Client: The target is a heavy metal-binding domain-containing protein from the Terrabacteria group.

Target sequence: MVEEAIHSQKEAERAIAEKQKSLASMLITSGFNFDGYKIRKYSGYISGDAAVQVSRGQEGIFASPTNVGDALMANLSNIRREALSELKEAAYALGCNAVIGVDFDYLTLDPETVNARGGTLYMPYVFGVTANGNAVIIEEQ

Starting minibinder: SDSPLRRIVRAWLEIMLIILRAMKADGEDVRPHAPETRRALKKLAQYGRPEDRALIAQVREALQ

Computed backbone of the complex, before any changes:
């Protein structure tokens, strides 16, 4: 009973480690093949995404605007990396070891202060990244 | 399971719907918001979630 719980915990830890190993070794390309490999199976079109939402960075609607572009650039590599990580997770869930045809879609929604009858509404800046690709199983030739 | 980007875009569109309806009630032109709103609508629609369909339809109607 206690021994079974310890055994189960160690099995879970090994499974996590194996998953991380698989994700780390997963091959990614914007192309459609890998030199020295053949594609054994096409498993489908997959995506992963990430986003940041940036307010005008102030207390209340009357605060001075911040430079949203600078805040966004400081986070750009991070959200792109997160989108790729989510893409790899999707491929792993399909039992795949590679993703081909990888590209990125970006979404920007500019911040806005809108005056409407009865008040002022504040629209935040949104920046989103979606990584897309085709999950495949590759095999050394 | 639930994309952070989807949640952010959905919340953004909920606010925009309020704005568009208020502008139309005041007789204001909604066309300046159309390009950005349509980009958000396209993204939300891409998830294909049934629970988003009503909001998408409402925002599209508010843009007319």
């Amino acid at each position: 009973m206690v021994e079974e719980a310890i055994h189960s915990q160690k099995e879970a830890e090994r499974a996590i480690a194996e998953k991380q190993k698989s994700l780390a070794s997963m091959l990614i390309t914007s192309g459609f093949n890998f030199d020295g490999y053949k594609i054994r199976k096409y498993s489908g079109y997959i995506s992963g995404d990430a986003a940041v939402q940036v307010s005008r960075g102030q207390e209340g609607i009357f605060a001075s605007p911040t430079n949203v572009g600078d805040a966004l650039m400081a986070n750009l590599s991070n959200i792109r990396r997160e989108a790729l990580s989510e893409l790899k997770e999707a491929a792993y869930a399909l039992g795949c070891n590679a993703v081909i045809g990888v590209d990125f879609d970006y979404l920007t929604l500019d911040p806005e202060t809108v005056n409407a009858r009865g008040g002022t509404l504040y629209m935040p800046y949104v920046f989103g990244v979606t990584a897309n690709g085709n999950a495949v199983i590759i095999e050394e030739q | 399971s639930d994309s952070p980007l989807r949640r952010i875009v959905r919340a953004w569109l909920e606010i925009m719907l309020i704005i568009l309806r208020a502008m139309k009630a005041d007789g204001e032109d909604v066309r300046p918001h159309a390009p950005e709103t349509r980009r958000a609508l396209k993204k939300l629609a891409q998830y294909g979630r049934p629970e988003d369909r009503a909001l998408i339809a409402q925002v599209r109607e508010a843009l007319q």

Consultant: Every structure and outcome here is computed, and none is confirmed by experiment.

Client: If E36L and K43M were the only differences from the starting binder, our first reference, would binding remain the same?

Consultant: No, it is predicted to fall sharply. On the binder's second helix, E36 packs against target L109 and D110 and hydrogen-bonds to the D110 backbone, while K43 lies against target L107 and bonds to T130. Neither replacement can make those bonds, which may be why the variant finds no reliable pose.

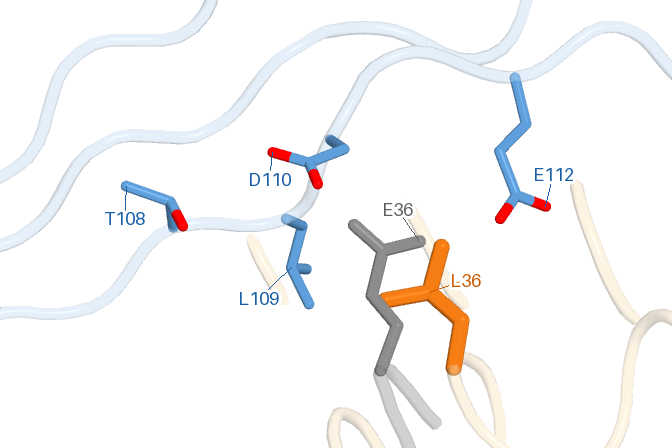
E36L beside target T108, L109, D110 and E112, with the old side chain gray, the new one orange and the target's residues blue. In every panel, a dashed line is a polar contact in that particular model; the text follows the consensus of the predictions, so the two can differ.

Client: Will the target be bound less tightly after I8S and M16Y?

Consultant: Yes, less tightly, the model says. On the first helix, I8 rests on target Q53 and V126, and M16 on target M123. Serine offers less nonpolar surface and tyrosine is bulkier, but the variant's placement is too uncertain to blame either.

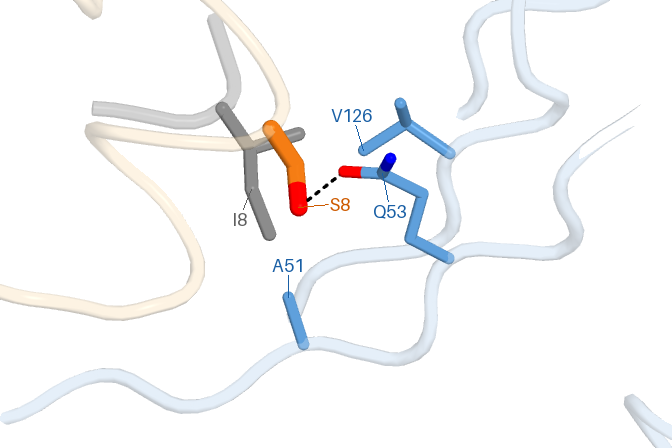
I8S with target A51, Q53 and V126.

Client: Would A22T and E36Q help or hurt the interaction?

Consultant: They are predicted to help, and this variant becomes the reference. A22 only grazes target A116, whereas T22 packs against target R117. Q36 keeps the glutamate's packing and backbone bond without placing a negative charge beside target D110. Relieved repulsion is a plausible reason, though either change could contribute.

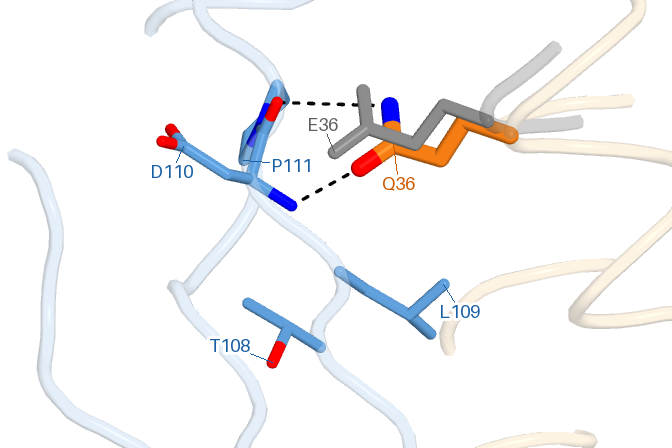
E36Q with target T108, L109, D110 and P111.

Client: Does the variant with R39I and A40N hold on more tightly?

Consultant: Seemingly not; its predicted grip loosens greatly, with no dependable pose. In the reference, R39 just brushes target L107 and T108, and A40 sits against target L109. A larger, polar asparagine may fit poorly against that leucine, but R39I could matter too.

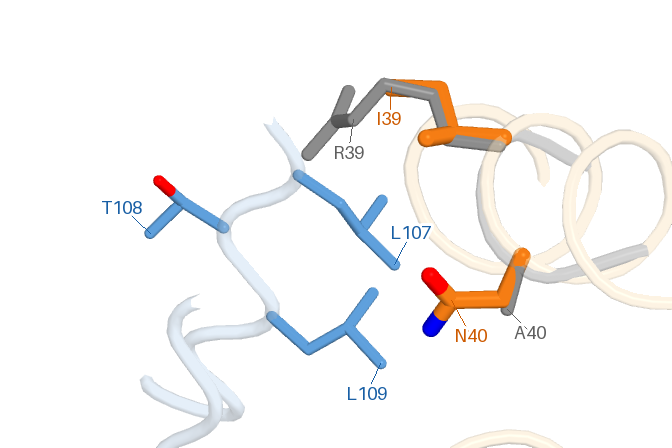
R39I and A40N laid onto the earlier design's pose, with target L107, T108 and L109.

Client: Would I8M and M16R strengthen the grip?

Consultant: No, they weaken it in the prediction. M8 keeps the contacts with target Q53 and V126 and adds A51 and V52. R16 trades packing on target M123 for a salt bridge with E112. The new contacts apparently fail to repay what is lost.

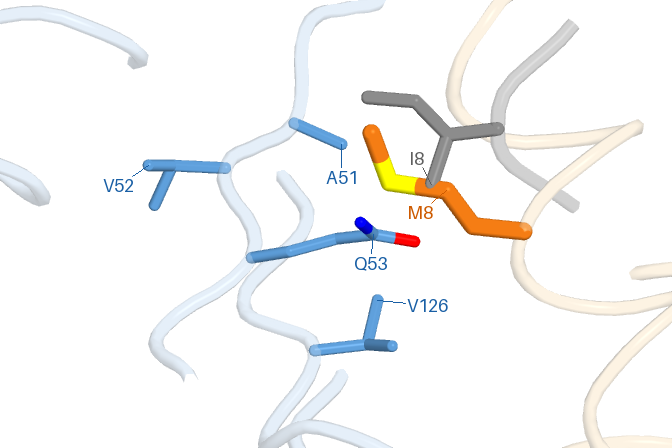
I8M with target A51, V52, Q53 and V126.

Client: Is the variant with I15P and T22R worse at binding than the reference?

Consultant: No, it is predicted to be better, and both changes carry forward. Position 15 moves from target M123 to L121, while R22 gives up threonine's packing on R117 and skims the target's A116 to G119 loop. Binder I19 shifts from M123 toward target A116 and L121, and binder H33 gains a hydrogen bond to target E112. Proline often bends a helix, so the binder may be settling differently, but neither change is isolated.

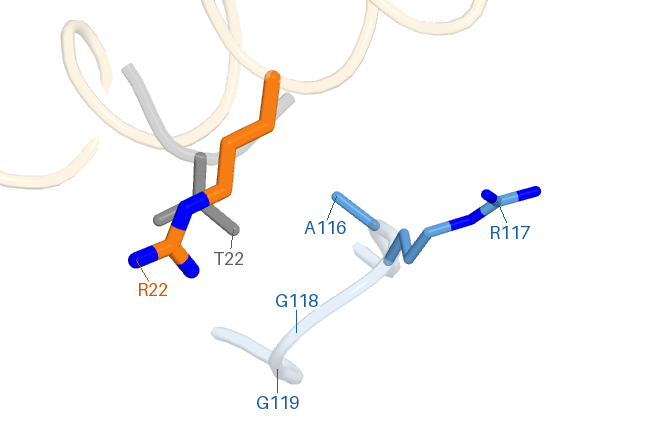
T22R with target A116, R117, G118 and G119.

Client: If only S3N and Q36H were changed, would binding stay the same?

Consultant: No, the model expects a steep drop and cannot place the binder with confidence. S3, in a loop near the binder's start, hydrogen-bonds to target D49, and Q36 to the target's D110 backbone. Both replacements are polar, but their different shapes may misalign those bonds.

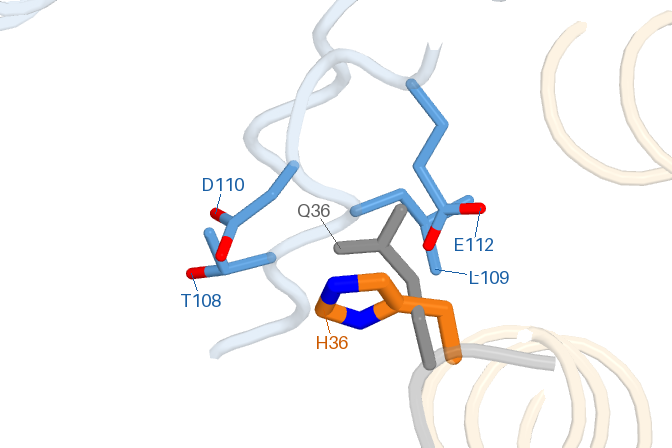
Q36H with target T108, L109, D110 and E112.

Client: Will the target be held less tightly after R22S and Y47F?

Consultant: No, about equally tightly by prediction, so the reference stays. S22 only grazes target A116, and arginine's contacts were already light. F47, on the second helix, lacks the hydroxyl that bonds to target D49. Unless the effects cancel, neither the arginine nor that bond seems essential.

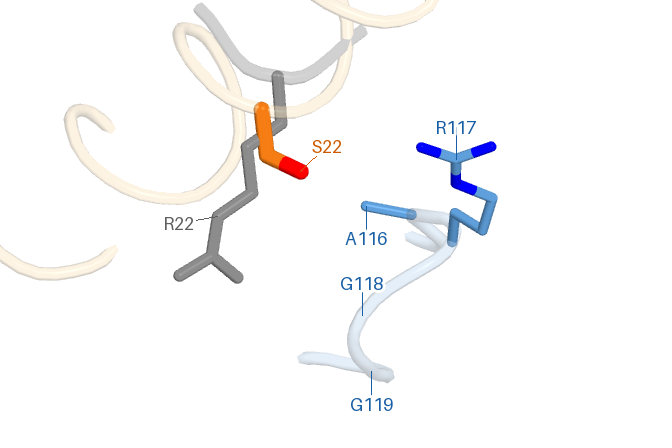
R22S with target A116, R117, G118 and G119.

Client: Would R39Q help or hurt?

Consultant: It is expected to hurt. In this reference, R39 hydrogen-bonds to the backbone of target T108, while the shorter glutamine hardly reaches L107 and T108. Contacts also shift along the first helix, where I19 leaves target A116. Arginine's reach probably helps position the binder.

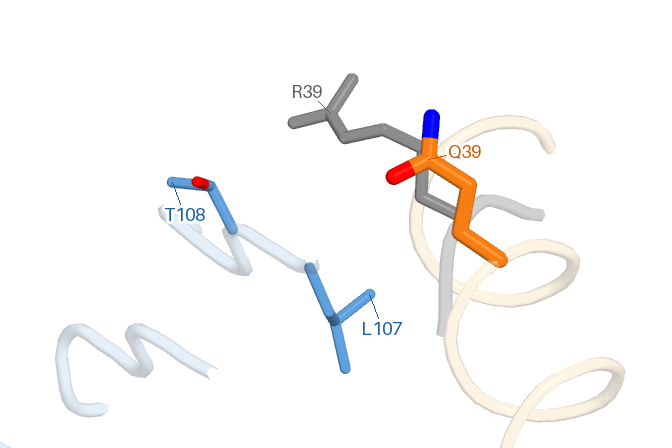
R39Q with target L107 and T108.

Client: Does the variant with R22Y and R39D hold on more tightly?

Consultant: Seemingly not; the modelled grip is far looser, and no convincing pose emerges. Aspartate is short and cannot donate arginine's bond to target T108, and it brings negative charge toward target D110. That is a likely cause, although tyrosine might also crowd the target loop around R117.

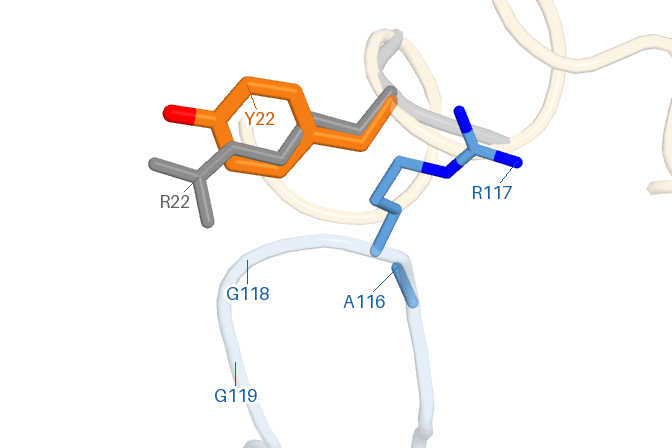
R22Y laid onto the earlier design's pose, with target A116, R117, G118 and G119.

Client: Would Y47M strengthen the grip?

Consultant: Yes, it strengthens predicted binding and joins the reference. Methionine gives up the hydrogen bond to target D49 and scarcely touches it, and binder L5 loses its packing on target G128. The contacts don't explain this gain.

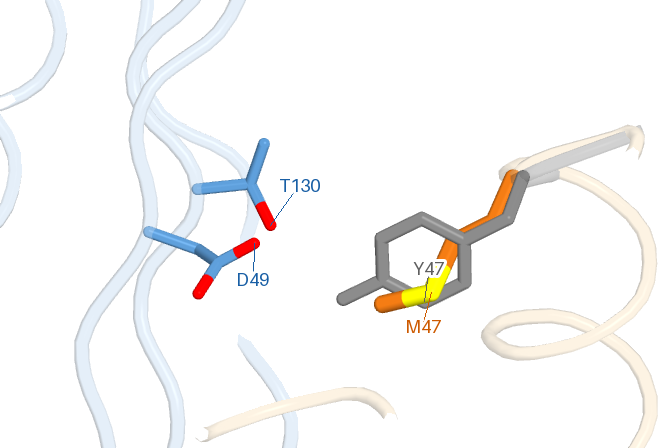
Y47M with target D49 and T130.

Client: Is the I19K variant worse at binding than the reference?

Consultant: Yes, it is computed to be worse. I19 nestles among target V114, A116 and L121. Lysine keeps V114 and bonds to the target's T113 backbone but leaves the other two, and binder H33 loses its bond to target E112. This nonpolar patch seems to suit isoleucine better than a charged side chain.

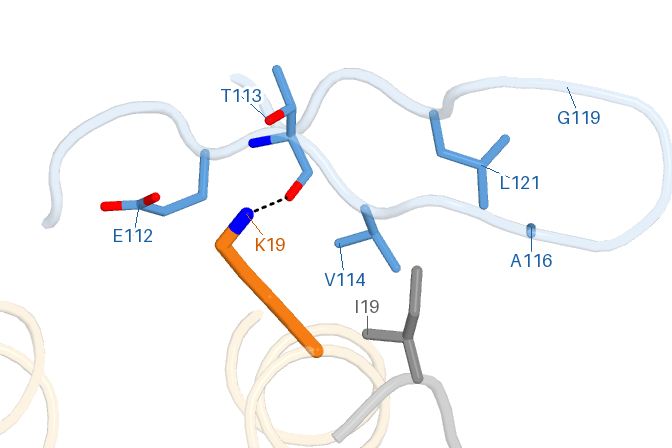
I19K with target E112, T113, V114, A116, G119 and L121.

Client: If M16R and I19K were the only differences, would binding remain the same?

Consultant: No, it is predicted to decrease greatly. Both new residues form salt bridges with target E112, but their packing on target V114, A116, L121 and M123 is lost, as is binder Q36's bond to E112. The drop exceeds that of I19K alone, suggesting that M16R adds its own cost.

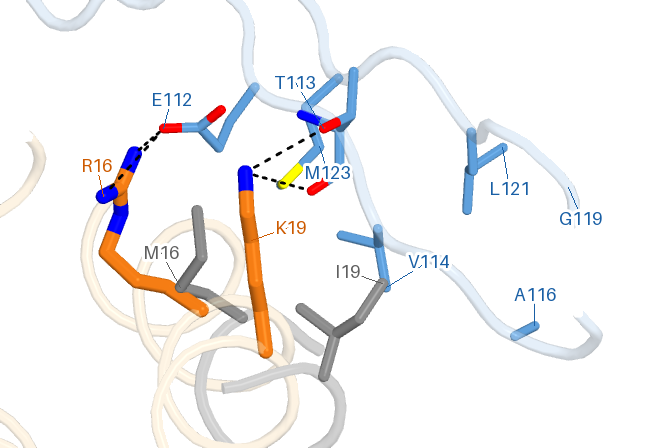
I19K and M16R with target E112, T113, V114, A116, G119, L121 and M123.

Client: Will the target be bound less tightly after H33K?

Consultant: Yes, much less tightly in the model. H33, on the second helix, both hydrogen-bonds to target E112 and packs on V114. Lysine makes a salt bridge with E112 but abandons V114, and binder W12, M16 and I19 each lose some packing. The compact ring probably supports a fit that charge alone cannot.

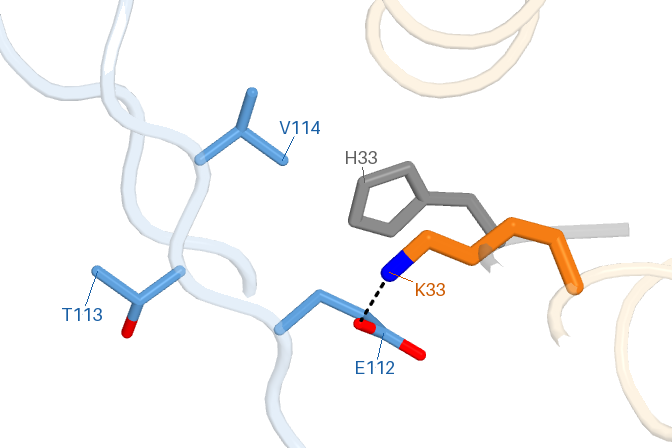
H33K with target E112, T113 and V114.

Client: Would I19L help or hurt?

Consultant: It hurts, according to the prediction. Leucine keeps target V114 and L121 but misses A116. The two side chains match in size and are both nonpolar, so where they branch appears to matter.

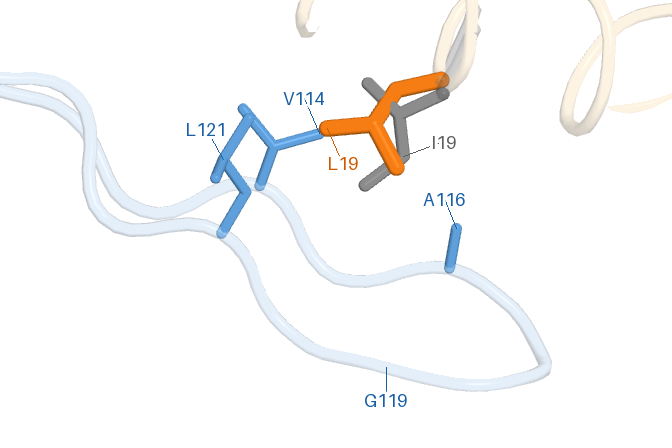
I19L with target V114, A116, G119 and L121.

Client: On the current reference, does the I8M and M16R variant hold on more tightly?

Consultant: Seemingly not; its computed grip loosens a great deal. M8 adds only target V52. R16 again pairs with target E112, at the expense of packing on V114 and M123, and binder W12 slips off target P124. Lost nonpolar packing is the likelier cause, though I8M is never tested alone.

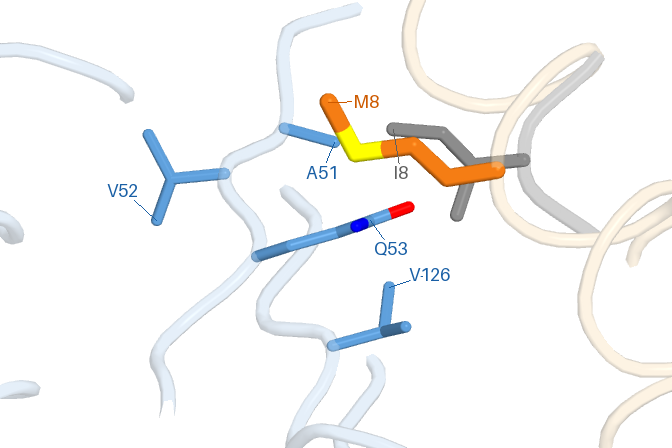
I8M with target A51, V52, Q53 and V126.

Client: Would M23R and Q36T strengthen the grip?

Consultant: No, the predicted grip weakens. M23, on the first helix, makes only light contact, while R23 bonds to the target's N115 backbone. The shorter T36 keeps target L109 and E112 but loses D110, which instead forms a salt bridge with binder R39. Binder K43 also loses its bond to target T130. These losses may outweigh the gains.

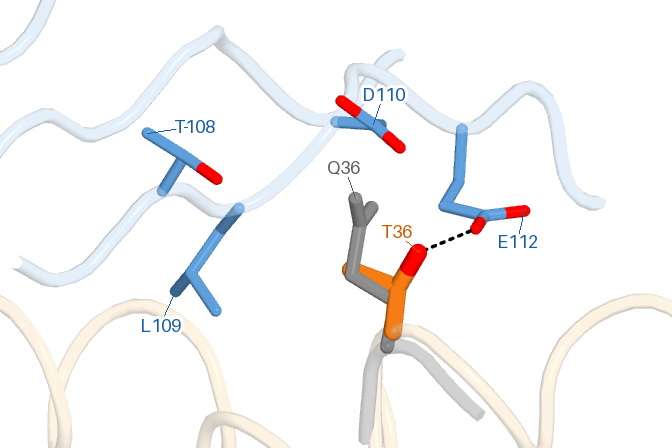
Q36T with target T108, L109, D110 and E112.

Client: Is the variant with W12F and M23L worse at binding than the reference?

Consultant: Yes, it is predicted to be far worse, with no trustworthy pose. W12, on the first helix, spans target L109, M123 and P124, which a smaller ring may not manage. M23 merely brushes target V114, N115 and A116, so W12F is the stronger suspect, though unproven.

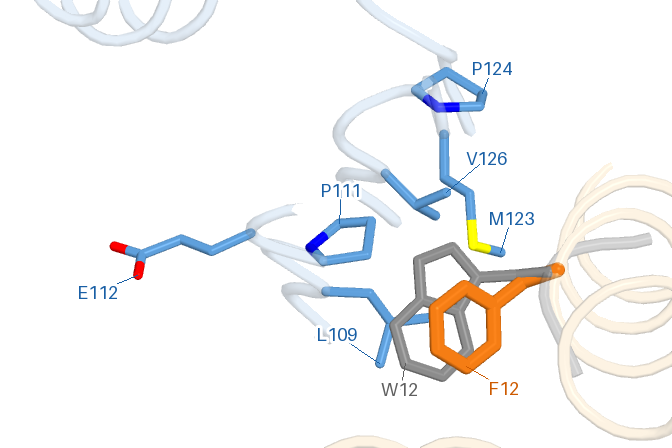
W12F with target L109, P111, E112, M123, P124 and V126.

Client: Which design comes out best overall?

Consultant: The one from the Y47M step, which carries I15P, A22R, E36Q and Y47M relative to the start. Its modelled interface is confident, and its predicted binding is far better than the starting binder's.

Final sequence: SDSPLRRIVRAWLEPMLIILRRMKADGEDVRPHAPQTRRALKKLAQMGRPEDRALIAQVREALQ

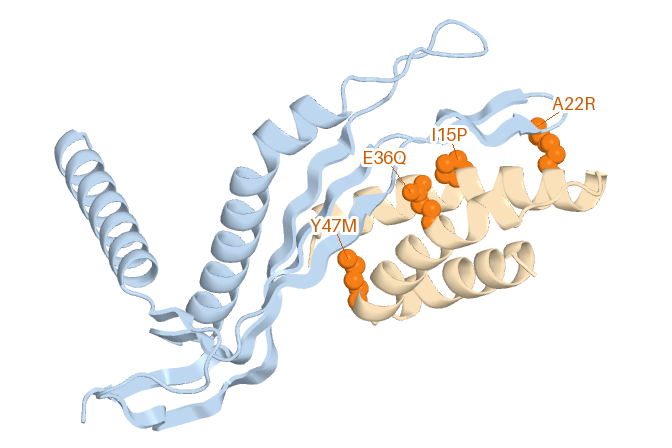
The whole final complex, with the target pale blue, the binder pale orange and the side chains that differ from the start as orange spheres.

Client: So what does this target want from a binder?

Consultant: The predictions favor nonpolar packing on its strands: binder L5 and I8 around target A51 and V126, a large ring at 12 over target L109, M123 and P124, methionine at 16 on target V114 and M123, and isoleucine at 19 among target V114, A116 and L121. Proline is accommodated at 15, and a small A40 fits against target L109.

Alongside that, they favor well-placed hydrogen bonds: histidine at 33 to target E112, neutral glutamine at 36 to the target's D110 backbone, and arginine at 39 to its T108 backbone. Binder S3 and K43 bond to target D49 and T130, though neither is changed alone. Position 22 looks fairly tolerant, and 47 does better with methionine than tyrosine.

They argue against shortening 36 or 39, probably against negative charge near target D110, and most consistently against trading packing at 16, 19 or 33 for a salt bridge with target E112.